The target is a bacterial stress protein.

Target sequence: MFRHIVLLAWTADATAEQKADAAAQLAKLPGAIPEIRHYEIGVDAGVNEGNHDLAVVADFDDVDGYLVYRDHPAHLAVITDYLKPILATRAAVQHQL

Starting antibody Fv, numbered sequentially along each chain: VH: EVQLVESGGGLVQPGGSLKLSCAASGFTFSDSYMNWVRQAPGKGLEWVARILIDFFSYDTYYADSVKDRFTISRDDSKNTAYLQMNNLKTEDTAVYYCARQLLDEPYGLDYWGQGTLVTVSS VL: QTVVTQEPSLTVSPGGTVTLTCGSSTGAISYLNMVNWVQQKPGQAPRGLIGSTSNRFSGTPARFSGSLLGGKAALTLSGVQPEDEAEYYCLLLYFYSVVFGGGTKLTVL

This is the structural model for those sequences.
């Protein structure tokens, strides 16, 4: 199993509606991309200042399954239409399970 | 009206360097992967390099034949992709095309430039 | 390592139907290979015709269709026109690379 973890931080001017739309669109991706074996989205709980705003954990059979996801038109559309307009920072790590 | 215009080709001696440019217009350049593809005289198409978008840290990939000699880059503020070619060899002689990789259906290399000729000869 | 094989040349009469094929040394081609078809007329730059195995790019004439056929990718031209005389390349769009076939020279006579 191959795990992809991403943390997203929104720009200061992102509206609550834009943030909710971004999370909702990401949540639809397992229904469109069968290579996703497990998918979790978490909004930051607000406990510590300086945290990122959203976590995405996605599991695949292997790195090739992740690459299908990375380049999938449904995923790229979410990035272009919902993430890029409000994204300040992105961090990612990937590891074997 | 999508346009890709390559420039920077020319005659260079073996061991020399050139930098190619690919100026893009008519689309959102920052939303597309970019590729360089070459064609030696009388030969078929050979993929050279790809560069991804900012969201994926501008990650790059190279054909084995050019790895460690060529560097693809992009400047999204100028809508331009580049190919830095170092330690050129006679077998690098080709027309060099840039091609947009469409990241929406239909997925693939839809628009190509007119190419720029690189000749590596003594 | 992957070798992509195409017919070196094919001939078709105007108005006829021809199918070009594209095979991979690593096994049967599937929709996961994201096959493209590219046209190059003599003295001209290449032009994308088909992406995602079977979908026409904008401006591709309807007489061009892409499909999978017996473990190969196929480009079918129905009602061939004289201006279709060109070299046709298939490619497999890998995540780390792109692999072109050797090209098929289509002669229309």
């Amino acid at each position: 199993m191959f795990r992809h973890i991403v943390l997203l931080a929104w720009t200061a001017d992102a509206t609550a509606e834009q943030k909710a739309d971004a999370a909702a669109q990401l949540a639809k991706l397992p229904g469109a991309i069968p290579e996703i074996r497990h998918y979790e989205i978490g909004v930051d709980a607000g406990v510590n200042e300086g945290n990122h705003d959203l976590a995405v954990v996605a599991d695949f059979d292997d790195v090739d399954g992740y690459l299908v996801y990375r380049d999938h038109p449904a995923h790229l559309a979410v990035i272009t239409d919902y993430l890029k307009p409000i994204l300040a920072t992105r961090a990612a790590v990937q590891h074997q399970l | 009206e999508v346009q890709l215009v390559e420039s920077g080709g020319g005659l260079v001696q073996p061991g020399g360097s050139l930098k190619l440019s690919c100026a893009a217009s008519g689309f959102t350049f920052s939303d597309s992967y970019m590729n360089w593809v070459r064609q030696a005289p009388g030969k078929g198409l050979e993929w050279v390099a790809r560069i991804l978008i900012d969201f994926f840290s501008y990650d790059t990939y190279y054909a084995d034949s050019v790895k460690d000699r060529f560097t693809i880059s992009r400047d999204d503020s100028k809508n331009t992709a580049y190919l830095q070619m170092n330690n050129l060899k006679t077998e690098d002689t080709a027309v060099y095309y840039c091609a947009r990789q469409l990241l929406d259906e239909p997925y693939g290399l839809d628009y190509w430039g007119q190419g720029t000729l690189v000749t590596v000869s003594s | 390592q992957t070798v992509v094989t195409q017919e070196p040349s094919l001939t078709v009469s105007p108005g006829g139907t021809v199918t070009l094929t594209c095979g991979s040394s690593t096994g049967a081609i599937s929709y996961l290979n994201m096959v493209n078809w590219v046209q190059q007329k003599p003295g001209q730059a290449p032009r994308g015709l088909i992406g995602s195995t079977s979908n026409r790019f904008s401006g591709t004439p309807a007489r061009f269709s892409g499909s999978l056929l017996g473990g190969k990718a196929a480009l079918t031209l129905s009602g061939v026109q004289p201006e279709d005389e060109a070299e046709y390349y298939c490619l497999l769009l890998y995540f780390y690379s792109v692999v072109f076939g050797g090209g098929t020279k289509l002669t229309v006579l």

All structures and binding outcomes here come from prediction rather than measurement.

The first variant makes the substitution F95S in light-chain CDR-L3. The starting design cannot be placed reliably on the target, so the phenylalanine has no contacts to describe. In the presence of F95S, predicted binding is enhanced, and this variant becomes the parent sequence, the basis for the next comparison. The serine rests against target L67 and hydrogen-bonds to that residue's backbone, while its own backbone bonds to target R70. A small polar side chain probably lets the loop approach this helix more closely than a bulky ring does.

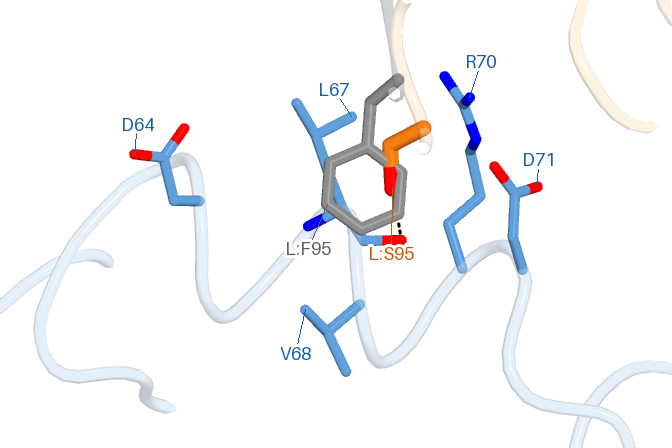
Light-chain F95S near target L67, R70 and D71, with the old side chain in gray, the new one in orange and target residues in blue. These views use one predicted model apiece and draw its polar contacts as dashes; a bond that most other predictions lack is treated as absent in the text.

Next, light-chain S30T and M34Y are made together in CDR-L1. S30 has no consistent contact with the target, while M34 lies against target P73. Modelled binding under this pair is improved, and both join the parent sequence. T30 still has no regular partner, Y34 keeps the proline contact, and heavy-chain D31 now meets target T80. Aromatic rings often stack well on proline, which could explain the gain, but neither substitution can be credited alone.

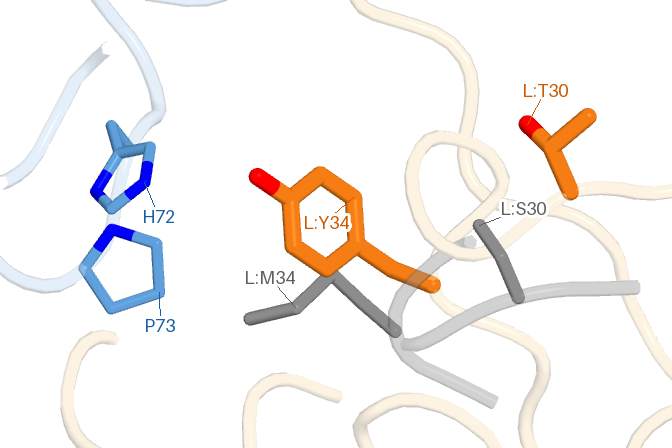
Light-chain M34Y and S30T, shown with target H72 and P73.

Heavy-chain D31N alters a CDR-H1 aspartate that touches target T80 and forms a salt bridge with target K84. In the prediction, it compromises binding, so the aspartate stays. Asparagine still touches T80 but offers K84 only a hydrogen bond. Losing the charge pairing likely costs more than is recovered by a new contact between heavy-chain L52 and target R70.

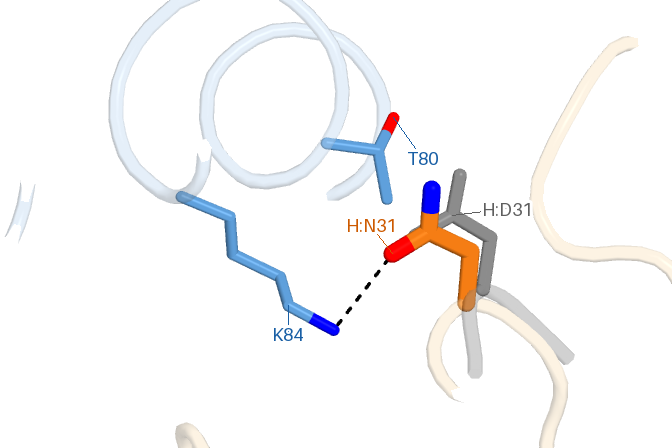
Heavy-chain D31N beside target T80 and K84.

Light-chain Y34E puts an acid in place of the ring that sits against target P73. This is predicted to hurt binding severely, and the parent sequence is retained. The antibody no longer has a dependable placement, so no new contacts can be read. A charged, flexible glutamate is plausibly a poor partner for the nonpolar proline ring.

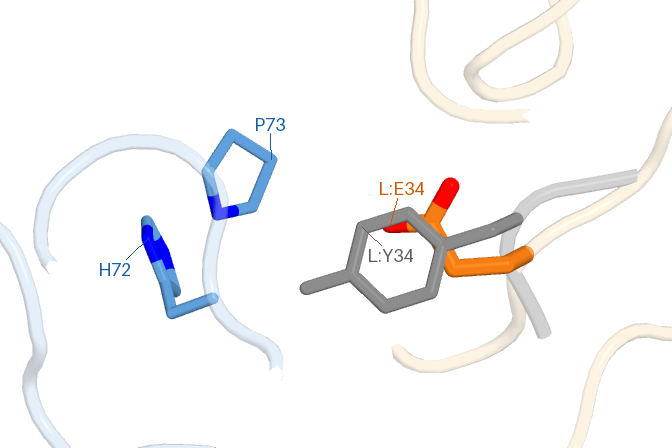
Light-chain Y34E, laid onto the pose of the parent sequence, near target H72 and P73.

Heavy-chain Y33W enlarges a CDR-H1 residue that hydrogen-bonds to target D71. By computation it is roughly neutral, and it is not carried forward. Tryptophan gives up the hydrogen bond and instead leans against target D71 and L76. The added surface contact may about repay the lost polar interaction.

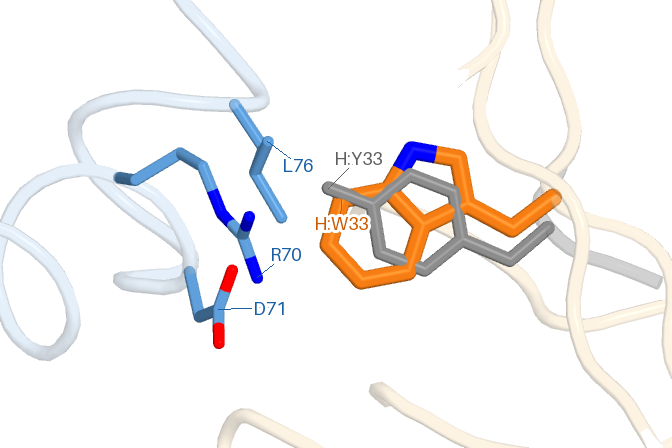
Heavy-chain Y33W with target R70, D71 and L76.

The binder is next changed by light-chain Y34L, which trades the tyrosine on target P73 for a branched aliphatic side chain. What follows is a predicted impairment of binding, so tyrosine remains. Leucine makes no lasting contact with the target. Hydrophobicity alone seems insufficient here, perhaps because the side chain must also reach the proline.

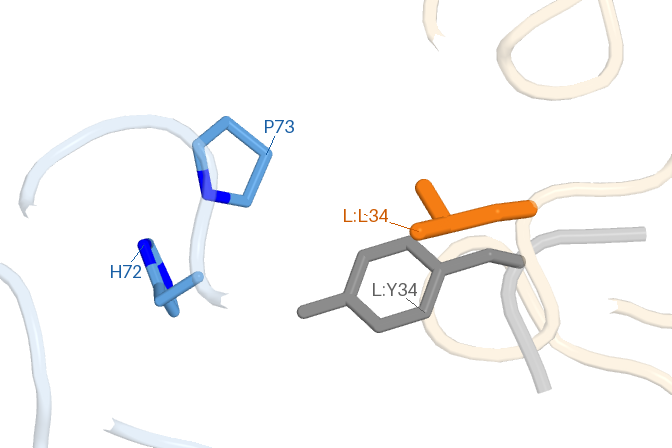
Light-chain Y34L near target H72 and P73.

Light-chain Y96L makes the same exchange in CDR-L3, where the tyrosine contacts target L67. With leucine present, modelled binding is enhanced, and the substitution enters the parent sequence. The new residue has the same partner, so the contacts alone do not explain the gain. A compact aliphatic group may simply fit the target leucine more comfortably.

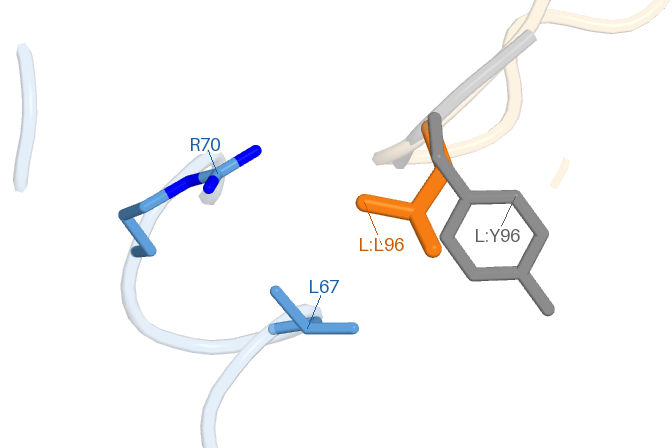
Light-chain Y96L beside target L67 and R70.

Light-chain L96F replaces that leucine, which rests on target L67, with a ring lacking tyrosine's hydroxyl. Predicted binding under L96F is impaired, and leucine is kept. Phenylalanine also touches L67. Since both aromatic residues trail leucine, the ring's size or shape is a likelier drawback than the hydroxyl.

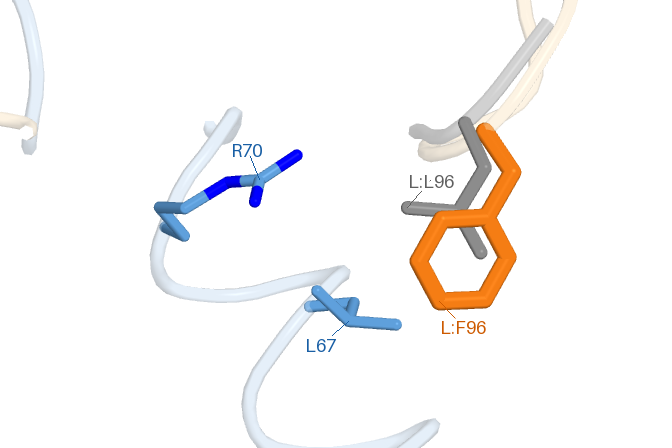
Light-chain L96F beside target L67 and R70.

Light-chain L32G removes a CDR-L1 side chain that only grazes target E35 and V68. It looks about binding-neutral in the model, and the parent sequence stands. Glycine has no persistent contact with the target, which suggests that the leucine's glancing contacts contribute little.

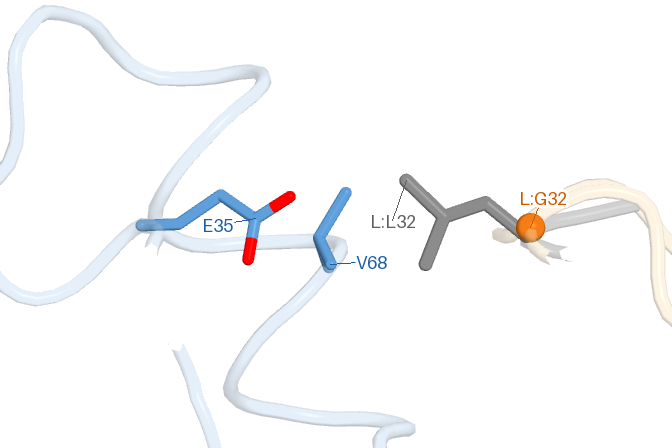
Light-chain L32G with target E35 and V68.

Heavy-chain L102A shortens a CDR-H3 residue that has no regular partner on the target. According to the prediction it boosts binding, and it is adopted into the parent sequence. Alanine has no regular partner either, so direct contacts offer no explanation. One possibility is that the smaller residue helps the loop settle into a suitable shape.

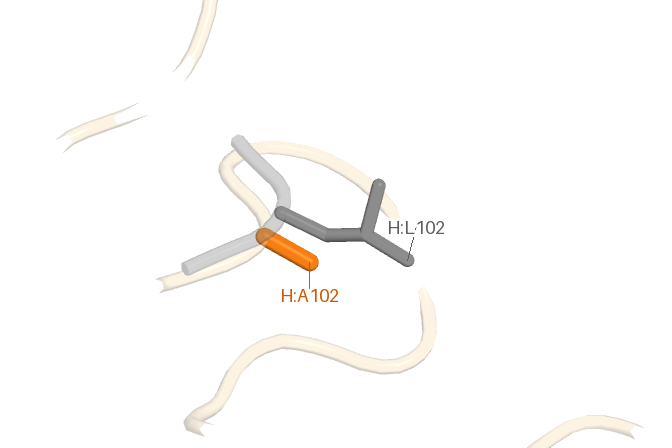
Heavy-chain L102A, with no target residue close enough to be drawn.

The next variant combines heavy-chain F56T with light-chain L32Y. F56, in CDR-H2, nestles among target R70, H75, L76 and I79, whereas L32 merely brushes target E35 and V68. The result is a large loss of predicted binding, and neither substitution is kept. Threonine retains only R70, and the tyrosine skims target P34 and H72. Heavy-chain D59 gains a salt bridge with target R70, but light-chain S95 loses its hydrogen bond to the target L67 backbone. Removing a ring from a largely hydrophobic patch is a plausible cause, although the two effects cannot be separated.

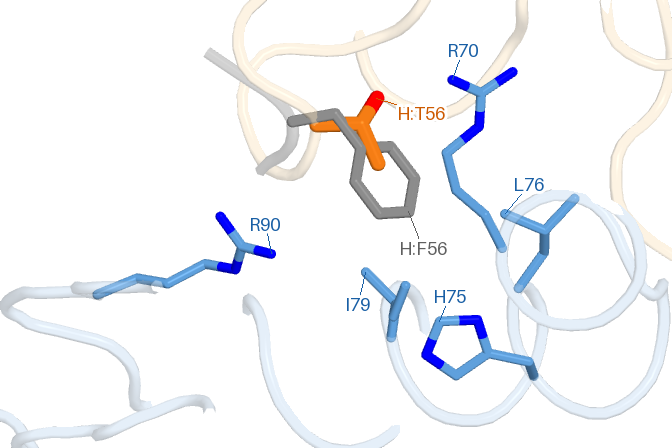
Heavy-chain F56T among target R70, H75, L76 and I79.

Heavy-chain Y33R introduces a positive charge where tyrosine hydrogen-bonds to target D71. In its presence, predicted binding is sharply diminished, and the parent sequence is unchanged. The model finds no trustworthy arrangement for the complex. An arginine might pair with aspartate in principle, but the tolerance for tryptophan suggests that this position depends on an aromatic shape.

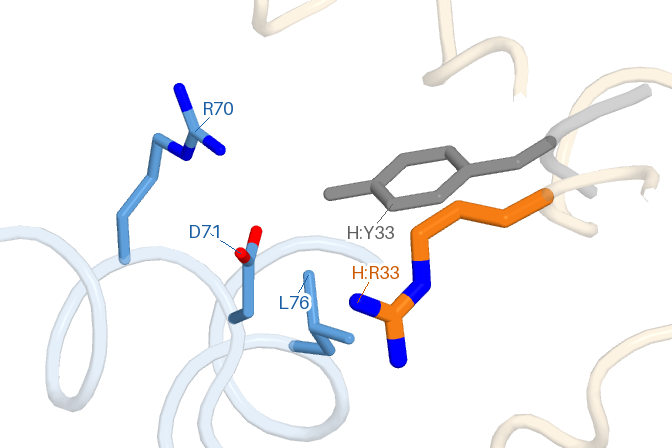
Heavy-chain Y33R with target R70, D71 and L76.

Heavy-chain S30M is paired with light-chain L32F. The CDR-H1 serine hydrogen-bonds through its backbone to target K84, and the leucine lightly touches target E35 and V68. Computed binding under this pair is greatly impaired, so both are set aside. Methionine preserves the backbone bond, and phenylalanine finds no stable contact. These contacts neither explain so large a drop nor show which substitution is responsible.

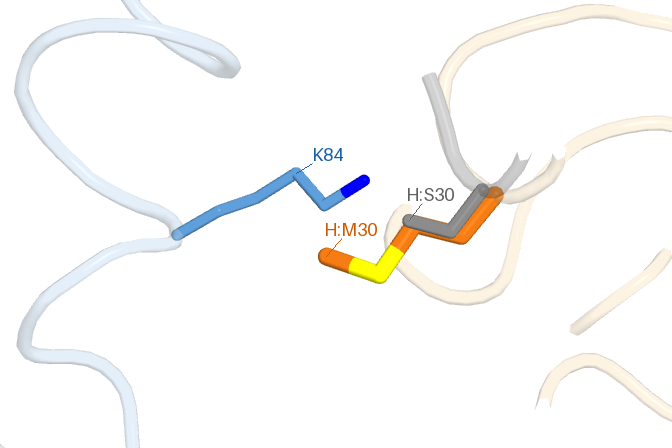
Heavy-chain S30M beside target K84.

Light-chain Y34I places a beta-branched residue where tyrosine meets target P73. It is predicted to hurt binding and is not retained. Isoleucine fails to hold a target contact, although heavy-chain L52 picks one up with target R70. As with leucine, the side chain is probably too short to cover the proline, which both methionine and tyrosine can reach.

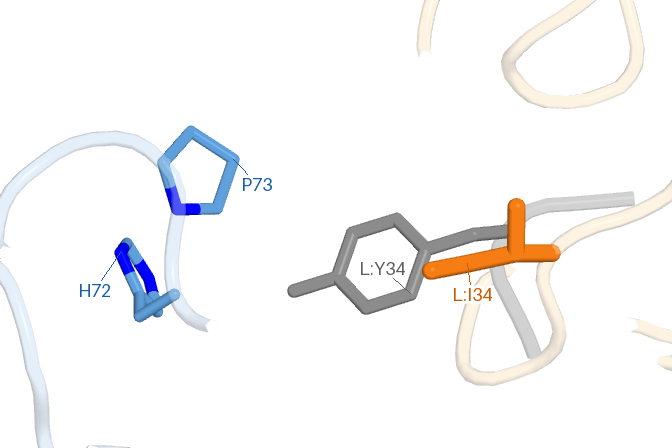
Light-chain Y34I near target H72 and P73.

Heavy-chain F55M changes a CDR-H2 residue whose ring lies against target I79, L83, L87 and R90, and whose backbone hydrogen-bonds to that arginine. In the model it strongly compromises binding, so phenylalanine stays. Methionine keeps the backbone bond and the other partners but loses L83. Elsewhere, heavy-chain S30 gains a hydrogen bond to target K84, heavy-chain D31 parts from target T80, and light-chain S95 loses its bond to the target L67 backbone. A flexible chain may fill this patch less fully than a rigid ring, letting the wider interface shift.

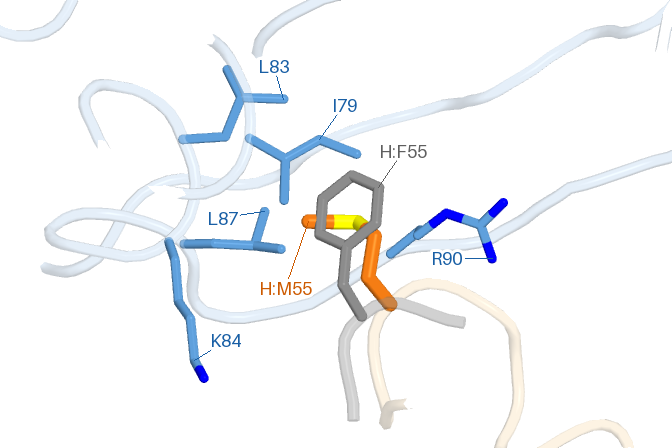
Heavy-chain F55M among target I79, L83, L87 and R90.

Heavy-chain D31R and Y33Q alter CDR-H1 together. The aspartate touches target T80 and pairs with target K84, while the tyrosine hydrogen-bonds to target D71. What follows is a steep fall in predicted binding, and the parent sequence is retained. The variant cannot be positioned with confidence. Charge repulsion from the target lysine and loss of the aromatic ring would both fit the earlier single substitutions, but their shares here are unknown.

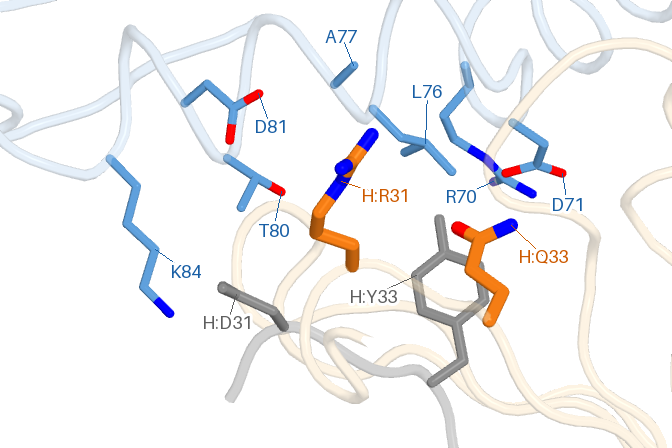
Heavy-chain D31R and Y33Q with target D71, L76, T80 and K84.

The best design overall is the parent sequence carrying light-chain S30T, M34Y, F95S and Y96L together with heavy-chain L102A. Its predicted binding is far better than that of the starting design, and its interface is modelled with confidence.

Final sequence: VH: EVQLVESGGGLVQPGGSLKLSCAASGFTFSDSYMNWVRQAPGKGLEWVARILIDFFSYDTYYADSVKDRFTISRDDSKNTAYLQMNNLKTEDTAVYYCARQALDEPYGLDYWGQGTLVTVSS VL: QTVVTQEPSLTVSPGGTVTLTCGSSTGAITYLNYVNWVQQKPGQAPRGLIGSTSNRFSGTPARFSGSLLGGKAALTLSGVQPEDEAEYYCLLLYSLSVVFGGGTKLTVL

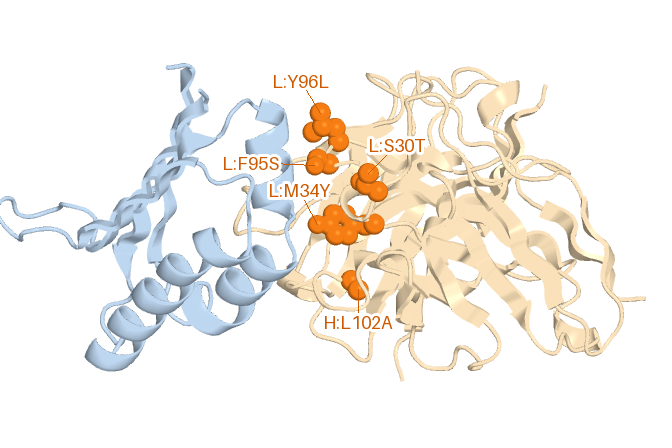
The whole final complex, with the target in pale blue, the binder in pale orange and the side chains that differ from the start as orange spheres.

Against this mostly helical site, the predictions favor a hydrophobic center supplied by the heavy chain. Heavy-chain F55 covers target I79, L83, L87 and R90, and heavy-chain F56 covers target R70, H75, L76 and I79. Both are best left aromatic, though only F55 is tested alone. Around them, the predictions favor an acid at heavy-chain 31 for target K84, and tyrosine or tryptophan at heavy-chain 33 beside target D71. Heavy-chain L103 and Y107 contact target L76, and heavy-chain framework residue Y61 hydrogen-bonds to target R70, but no variant probes these positions.

On the light chain, the preferred residues are a tyrosine at 34 to reach target P73, a small serine at 95 to hydrogen-bond with target L67 and R70, and a leucine at 96 against target L67. Away from direct contact, alanine is favored over leucine at heavy-chain 102.

The predictions argue against removing the negative charge at heavy-chain 31, placing arginine at heavy-chain 33 or methionine at heavy-chain 55, using acidic or short branched residues at light-chain 34, and putting aromatic rings at light-chain 95 or 96. Rings at light-chain 32 and methionine at heavy-chain 30 also call for caution, although that evidence comes only from paired substitutions.